# Fitting a minibinder to a helical face of an HTH domain-containing protein

The chemical problem at this site was to cover greasy surface while accommodating the polar groups scattered through it. The target, an HTH domain-containing protein from Peptostreptococcaceae, presented aromatic and aliphatic side chains among asparagines and charged residues. All structures and binding outcomes here were computed, and none was tested by experiment.

Target sequence: MDEVKIDGDYIEKLLNRLVNDYRMDWKLLSNILGVEANKLKNYKKYQRELFKDFNNWVCWTNKALMLDFISSDSADFRLKAYLKLLVDEYGINPESIAKFSKVNKSDVIKILNGYTDEISTEIKYNISSCIIKLVDIVKS

Starting binder, 83 residues: SLKKVLKKKFGLIDPQADIYMKEIESDPELAEQAIKSALEYLIEKGDYEEYEKLKKEVKEGFGEKFAPLLEEMDKKKKKKKKQ

Predicted starting complex, target first:
Amino acid sequence: MDEVKIDGDYIEKLLNRLVNDYRMDWKLLSNILGVEANKLKNYKKYQRELFKDFNNWVCWTNKALMLDFISSDSADFRLKAYLKLLVDEYGINPESIAKFSKVNKSDVIKILNGYTDEISTEIKYNISSCIIKLVDIVKS
Amino acid sequence: SLKKVLKKKFGLIDPQADIYMKEIESDPELAEQAIKSALEYLIEKGDYEEYEKLKKEVKEGFGEKFAPLLEEMDKKKKKKKKQ
Repeated sequence: MDEVKIDGDYIEKLLNRLVNDYRMDWKLLSNILGVEANKLKNYKKYQRELFKDFNNWVCWTNKALMLDFISSDSADFRLKAYLKLLVDEYGINPESIAKFSKVNKSDVIKILNGYTDEISTEIKYNISSCIIKLVDIVKS
Repeated sequence: SLKKVLKKKFGLIDPQADIYMKEIESDPELAEQAIKSALEYLIEKGDYEEYEKLKKEVKEGFGEKFAPLLEEMDKKKKKKKKQ
């Protein structure tokens, strides 16, 4: 399938989707993303200026992507995705996550392997609660 | 390896990282900024093994296109190690 590119057209469509489809307003987005509302509304005009701070540009565009994903991805997908991030990229042992969450290691492993639908809602809730804190801690 | 480092630096899940990697792969200016960002992160964290691995992969994938950047980053790494 054709690639999704994070270019000026993609960013403008994303930002307009957040306002028009998800009923956010530009002032709220400005505060959340840390970018002036005028520059968000007219992103393509300002994109070269905004690119100059690459780290900041990734940070705020990723926040916009995450807002879009809340509405478009499933809870099970999101649970697996962040669990994999913690384990695969940050190196947190699945057994440690299980102990923090007060669940069995096998439950964590099943989610990592894509068998999330085999796990009770209570267990998913416990793991999700743990993940919220762990992601916040490791992203420092 | 670039994707992996950026995922760790910015806390990106795979769908997010894939979007950035596609743009990086098609835009040399973005690629340079992304490589710089990743190498600076690895220097800050003291992960010199991954630093050398990423440098090697950049040379293999882009040849000498980013040689001035890699020289700049090597100087920064050298300064940091002296600390």

The binder met the target with three helices and the loop following the first. In each round, a script edited the parent sequence, meaning the best binder up to that point.

## Round 1

Changing lysine 4 to valine, lysine 7 to glycine and glutamine 16 to tyrosine reduced predicted binding. Both lysines, in helix 1, had formed salt bridges with target Glu89, which neither replacement could do. The binder's Lys8 also let go of target Tyr90. In helix 2, the new tyrosine kept target Phe69 and added Met66, apparently too little compensation. The parent sequence stayed.

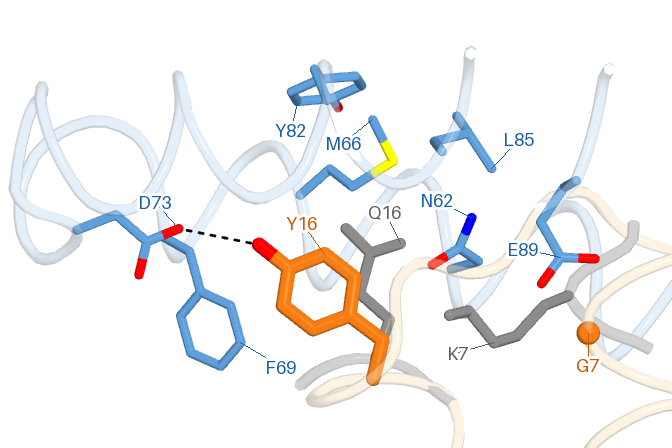
Glutamine 16 to tyrosine and lysine 7 to glycine, with old side chains gray, new ones orange and target residues, including Met66, Phe69 and Glu89, blue. In every panel, a dashed line is a polar contact in that particular model; the text goes by what most predictions agree on, which may be fewer bonds.

## Round 2

Against the parent sequence, tyrosine 20 to lysine with glutamine 33 to lysine was predicted to leave binding about the same. Lys20 lacked the tyrosine's hydrogen bonds but still lay along target Trp57, Val58, Thr61 and Asn62. In helix 3, Lys33 added target Phe51 to the existing Phe54 contact. Lysine's long hydrocarbon stem may have served as packing surface, or a loss and a gain may have cancelled. Neither edit was kept.

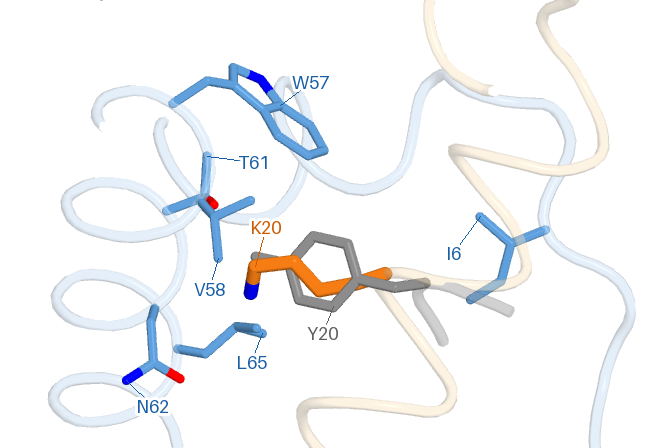
Tyrosine 20 to lysine, with target Trp57, Val58, Thr61 and Asn62.

## Round 3

With lysine 8 to glycine and isoleucine 13 to serine, the modelled complex seemed more tightly bound. Position 8 gave up target Tyr90, loop position 13 left Ala81, Tyr82 and Leu85, and the salt bridges to Glu89 went too. However, the binder shifted, and its Gln16 now hydrogen-bonded to target Asn62 and its Glu23 to the backbone of Tyr10. The benefit probably came from this reseating. The variant became the parent sequence.

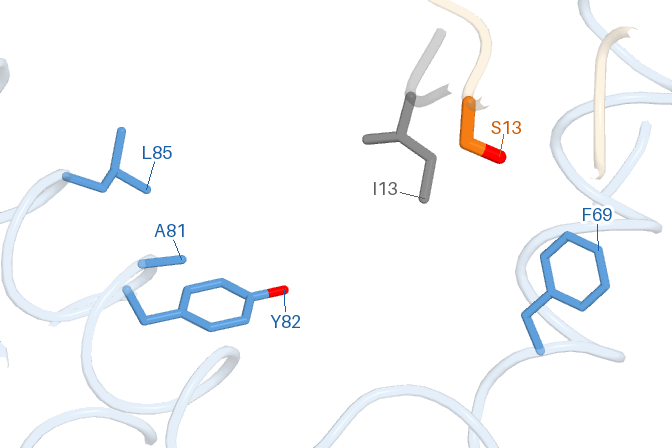
Isoleucine 13 to serine, with target Ala81, Tyr82 and Leu85.

## Round 4

Between the parent sequence and a variant changing phenylalanine 10 to valine and glutamate 29 to threonine, the parent was by far the better predicted binder. Phe10, in helix 1, had rested against target Phe54, Asn55 and Val58. Glu29, in helix 3, had touched Phe51 and paired with Arg48. With both the ring and the charge removed, the variant could not be placed reliably, and either loss might have been responsible.

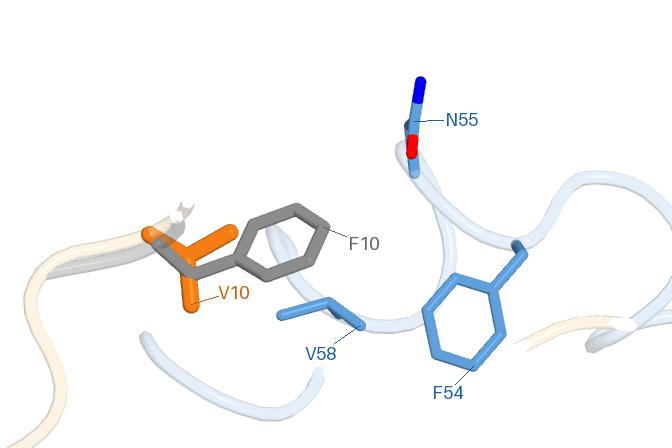
Phenylalanine 10 to valine, overlaid on the parent's pose, with target Phe54, Asn55 and Val58.

## Round 5

Incorporating glutamate 29 to arginine, leucine 30 to phenylalanine and alanine 34 to methionine was expected to reduce affinity sharply. Arginine put a positive charge where target Arg48 had found a negative partner, and it made no lasting contact. Phe30 and Met34 kept their predecessors' aromatic neighbours, but the binder moved and its Phe10 lost target Phe54. Repulsion and crowding were both plausible causes. The edits were dropped.

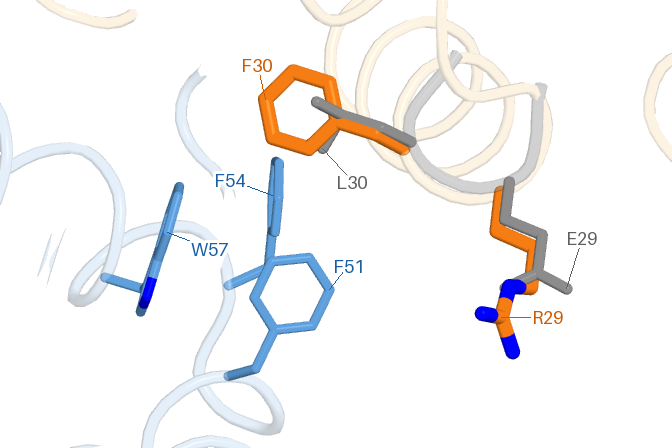
Leucine 30 to phenylalanine and glutamate 29 to arginine, with the parent overlaid on the variant's pose beside target Phe51, Phe54 and Trp57.

## Round 6

What glutamate 29 to tyrosine and leucine 30 to tyrosine did, basically, was reduce predicted binding severely. No dependable placement emerged. The edits removed the acid paired with target Arg48 and put a larger, partly polar ring where leucine had nestled against Phe51, Phe54 and Trp57. Their effects could not be separated, and the parent sequence stood.

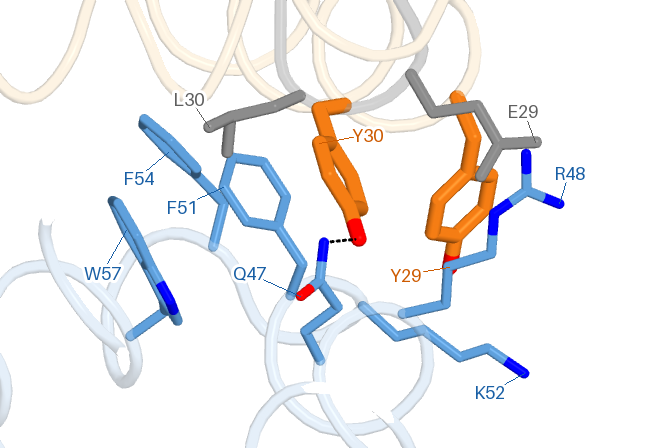
Leucine 30 and glutamate 29 each changed to tyrosine, with target Arg48, Phe51, Phe54 and Trp57.

## Round 7

Phenylalanine 10 to leucine was predicted to make a poorer binder than the parent sequence. Leucine held on to target Val58 but no longer reached Phe54 or Asn55. Hydrophobicity alone was evidently insufficient, and the ring's reach and flat face probably mattered, as the valine in round 4 had also suggested. Phe10 was retained.

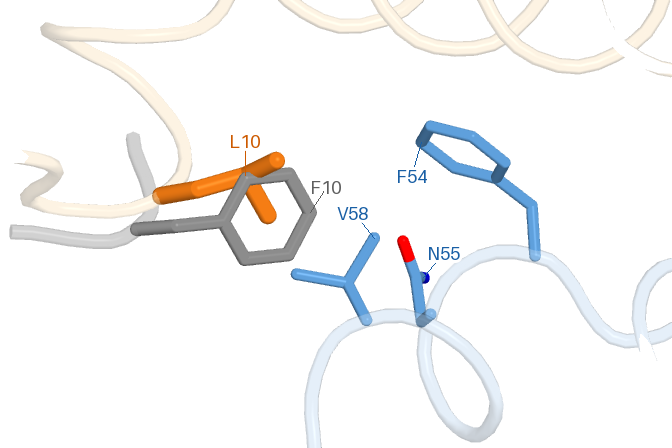
Phenylalanine 10 to leucine, with target Phe54, Asn55 and Val58.

## Round 8

With leucine 30 to threonine, the modelled complex seemed far more loosely bound, and the binder's position became uncertain. This lone edit showed how much depended on Leu30, which stayed. Threonine is shorter, polar and less comfortable in a helix, so it presumably made a poor partner for the rings of target Phe51, Phe54 and Trp57.

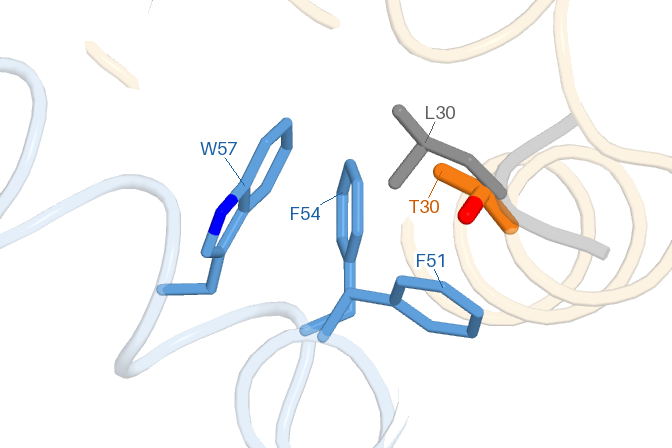
Leucine 30 to threonine, with target Phe51, Phe54 and Trp57.

## Round 9

Of the parent sequence and a variant changing glycine 8 to arginine, serine 13 to isoleucine and glutamine 33 to tyrosine, the better predicted binder was the variant. Arg8 lay against target Tyr90, with a backbone hydrogen bond to it. The restored Ile13 returned to Ala81, Tyr82 and Leu85, and the salt bridges to Glu89 re-formed, although the binder's Glu23 lost its hold on Tyr10.

Tyr33 spread across target Phe51, Lys52 and Phe54, where glutamine had reached only Phe54. A broad ring suits such aromatic and aliphatic surface, but no single edit could be credited. All three were carried forward.

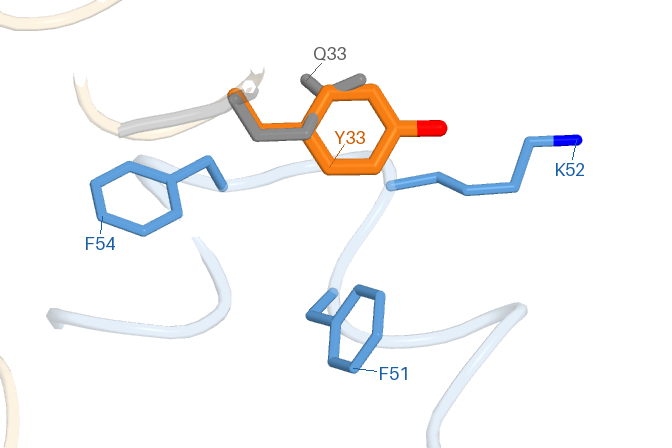
Glutamine 33 to tyrosine, with the parent overlaid on the variant's pose beside target Phe51, Lys52 and Phe54.

## Round 10

Incorporating glutamate 23 to aspartate was expected to reduce affinity. The helix 2 glutamate had only grazed target Ile6, Asp7, Gly8 and Tyr10. Aspartate engaged Lys5 and Ile6, hydrogen-bonding to the latter's backbone, and the binder's Lys22 paired with target Glu3. Meanwhile, binder Pro15, Gln16 and Ile19 lost target Phe69, Leu65 and Tyr10, respectively. The new polar contacts seemed to come at the expense of more useful packing, and the edit was discarded.

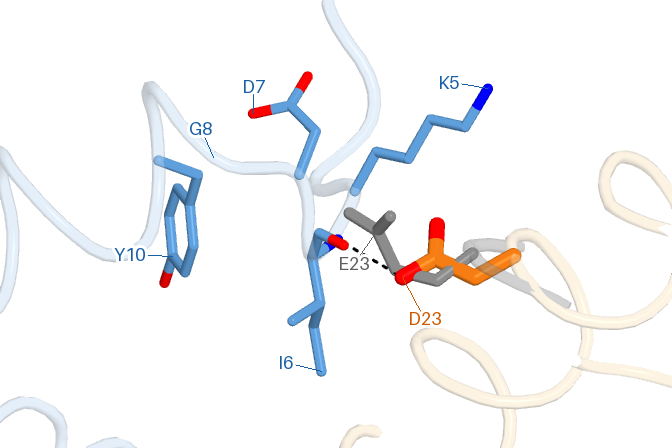
Glutamate 23 to aspartate, with target Lys5, Ile6, Asp7 and Tyr10.

## Round 11

Together, tyrosine 20 to lysine, leucine 30 to phenylalanine and tyrosine 33 to lysine cut predicted binding drastically. The model gave no trustworthy arrangement. All three original residues had touched the target surface spanning Phe51, Phe54 and Trp57. The lysine pair had been tolerated in round 2, which cast suspicion on Phe30, but this time position 33 was also surrendering a ring. The parent sequence remained.

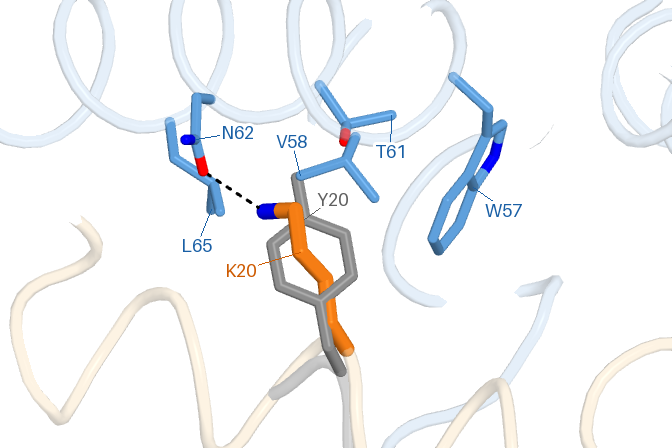
Tyrosine 20 to lysine, with target Trp57, Val58, Thr61 and Leu65.

## Round 12

Against the parent sequence, tyrosine 20 to phenylalanine was predicted to give a better binder. Removing the hydroxyl cost the hydrogen bonds to target Thr61 and the backbone of Val58 and Asn62, yet the ring still sat among Trp57, Val58, Thr61, Asn62 and Leu65. Burying a hydroxyl means stripping away its water, and those bonds may not have repaid the cost. Phe20 was adopted.

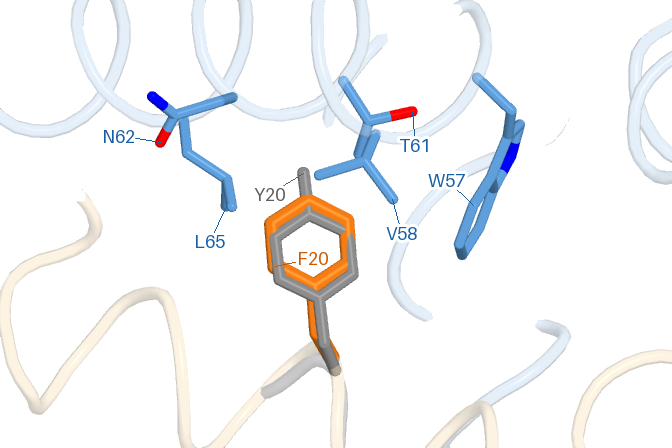
Tyrosine 20 to phenylalanine, with target Trp57, Val58, Thr61, Asn62 and Leu65.

## Round 13

With lysine 9 to alanine, the modelled complex seemed more loosely bound. The helix 1 lysine had hydrogen-bonded to target Asn55, which a methyl group could not do. A new contact between binder Ile19 and target Ile6 did not make up the difference. This polar interaction appeared worth having, and Lys9 stayed.

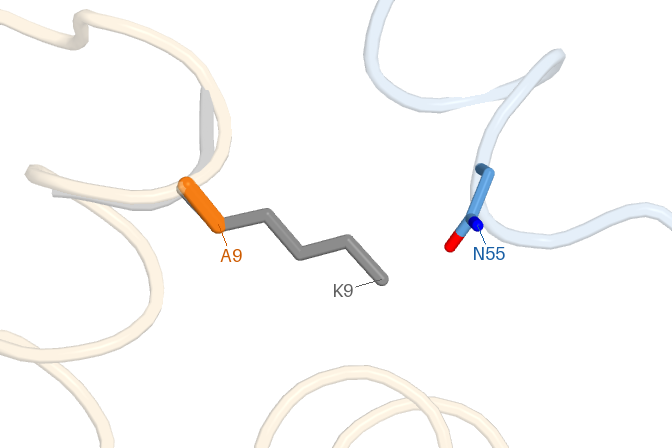
Lysine 9 to alanine, with target Asn55.

## Round 14

Between the parent sequence and a variant changing phenylalanine 20 to leucine, glutamate 29 to aspartate and alanine 34 to methionine, the predictions strongly favored the parent. The variant had no reliable docking position. Leucine offered less surface to target Trp57 and Leu65, aspartate had less reach toward Arg48, and methionine added bulk beside Phe54. Any of these could have contributed.

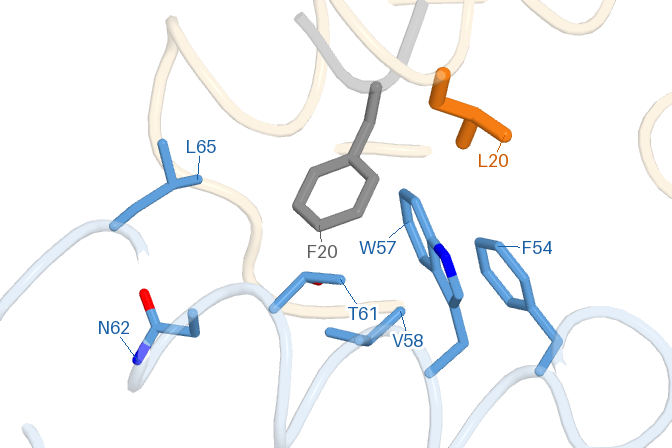
Phenylalanine 20 to leucine, with target Trp57, Val58, Thr61 and Leu65.

## Round 15

Incorporating lysine 22 to arginine, glutamate 29 to lysine and tyrosine 33 to glutamate was expected to lower affinity. Arg22, in helix 2, found target Ile6, where lysine had lacked a regular partner. But Lys29 merely brushed the like-charged Arg48, and Glu33 kept Phe54 while losing Phe51 and Lys52. The helix 3 losses probably outweighed the gain, and none of the edits was kept.

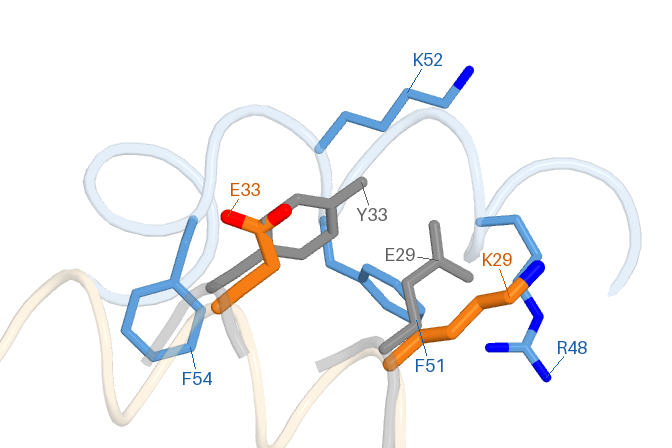
Tyrosine 33 to glutamate and glutamate 29 to lysine, with target Arg48, Phe51, Lys52 and Phe54.

## Round 16

The net effect of leucine 12 to phenylalanine, lysine 22 to arginine and glutamate 29 to threonine was a steep fall in predicted binding. In the loop, Phe12 added target Val58 to leucine's Asn62 contact, while Arg22 only skimmed Val4. Thr29 could not maintain the salt bridge to Arg48. That was the clearest loss, though the contacts did not fully explain so large a drop. The parent sequence was retained.

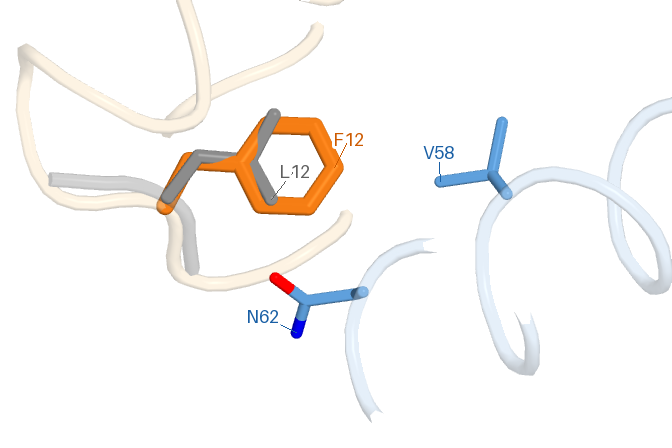
Leucine 12 to phenylalanine, with target Val58 and Asn62.

## Round 17

Glutamate 23 to leucine was predicted to improve on the parent sequence. Glutamate had hovered near target Asp7, Tyr10, Ile11 and Trp57 with little real contact. Leucine settled against Ile6, Ile11 and Trp57, and the binder's Ile19 also reached Ile6. Taken with the aspartate in round 10, this suggested a hydrophobic patch poorly served by an acid, especially with Asp7 nearby. Leu23 was carried forward.

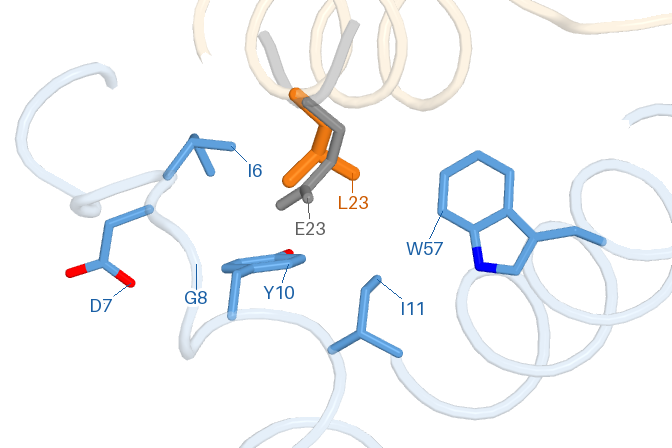
Glutamate 23 to leucine, with target Ile6, Asp7, Ile11 and Trp57.

## Round 18

With lysine 7 to asparagine and glycine 11 to glutamine, the modelled complex seemed less tightly bound. Asn7 lost the salt bridge to target Glu89, and Gln11 lost glycine's backbone hydrogen bond to Tyr90. Binder Lys4 and Arg8 lost their corresponding bonds too. Glycine permits backbone angles that other residues resist, so replacing it just after helix 1 may have distorted the turn, though the missing charge was equally suspect. Both edits were dropped.

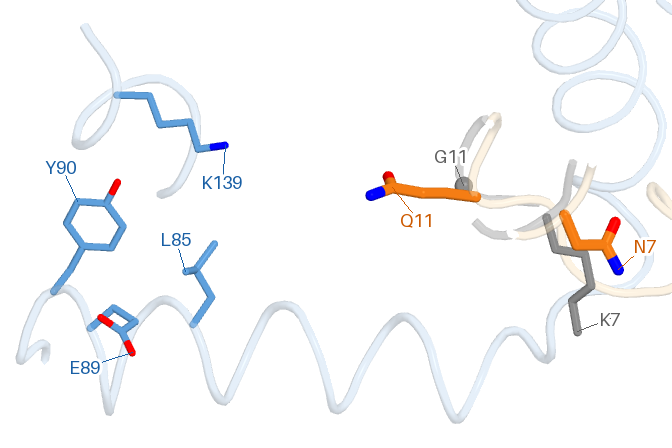
Glycine 11 to glutamine and lysine 7 to asparagine, with target Glu89 and Tyr90.

## Round 19

Of the parent sequence and a variant changing glutamine 16 to phenylalanine, phenylalanine 20 to lysine and tyrosine 33 to glutamate, the parent was much the stronger predicted binder. Phe16 added target Met66, and Glu33 formed a salt bridge with Lys52 while losing Phe51. Lys20 kept Trp57 and Val58 but lost Thr61, Asn62 and Leu65. The gains apparently could not replace the rings at positions 20 and 33.

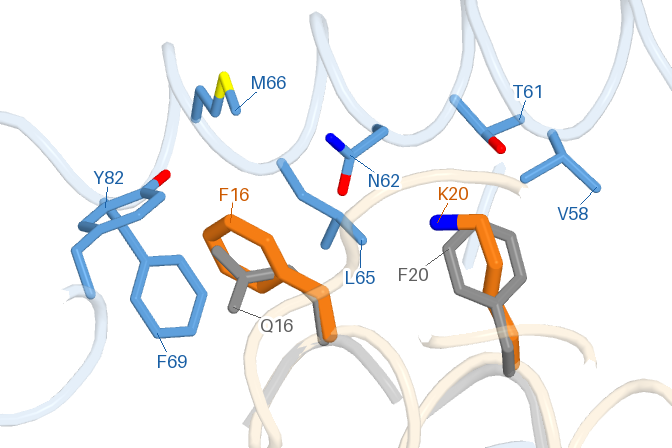
Phenylalanine 20 to lysine and glutamine 16 to phenylalanine, with target Val58, Leu65, Met66 and Phe69.

## The final design

The best design was the one from round 17: SLKKVLKRKFGLIDPQADIFMKLIESDPELAEYAIKSALEYLIEKGDYEEYEKLKKEVKEGFGEKFAPLLEEMDKKKKKKKKQ

It differed from the start by lysine 8 to arginine, tyrosine 20 to phenylalanine, glutamate 23 to leucine and glutamine 33 to tyrosine. Its interface was modelled with confidence, and its predicted binding was far better than the starting binder's.

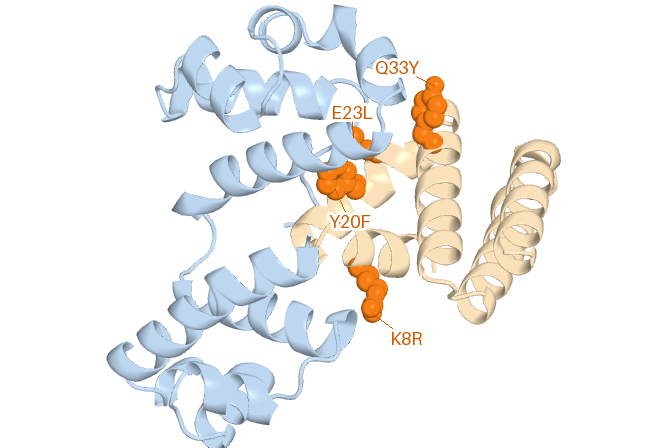
The final complex, with the target pale blue, the binder pale orange and side chains that differ from the start as orange spheres.

## What this target wants

The predictions favored well-fitted hydrophobic side chains around target Phe51, Phe54, Trp57 and Val58. Single edits supported phenylalanine at binder positions 10 and 20 and leucine at 23 and 30. Tyr33 across target Phe51 and Lys52, and Ile13 against Ala81, Tyr82 and Leu85, extended this surface, though neither was tested alone and round 3 improved without Ile13.

Around that core, the predictions favored binder Lys9 for its hydrogen bond to target Asn55. With less direct support, they also favored Lys4, Lys7 and Arg8 near target Glu89 and Tyr90, glycine at position 11, and glutamate at 29 facing Arg48. Every variant that replaced Glu29 fared worse, although each carried other edits.

The changes to avoid, by the same predictions, were a smaller side chain at position 10, an acid at 23 and a short polar residue at 30. Extra bulk at 30 or 34 appeared only in much poorer variants, always alongside other edits. Added contacts were no guarantee of progress, and at positions 20 and 23 nonpolar packing was predicted to serve better than hydrogen bonding.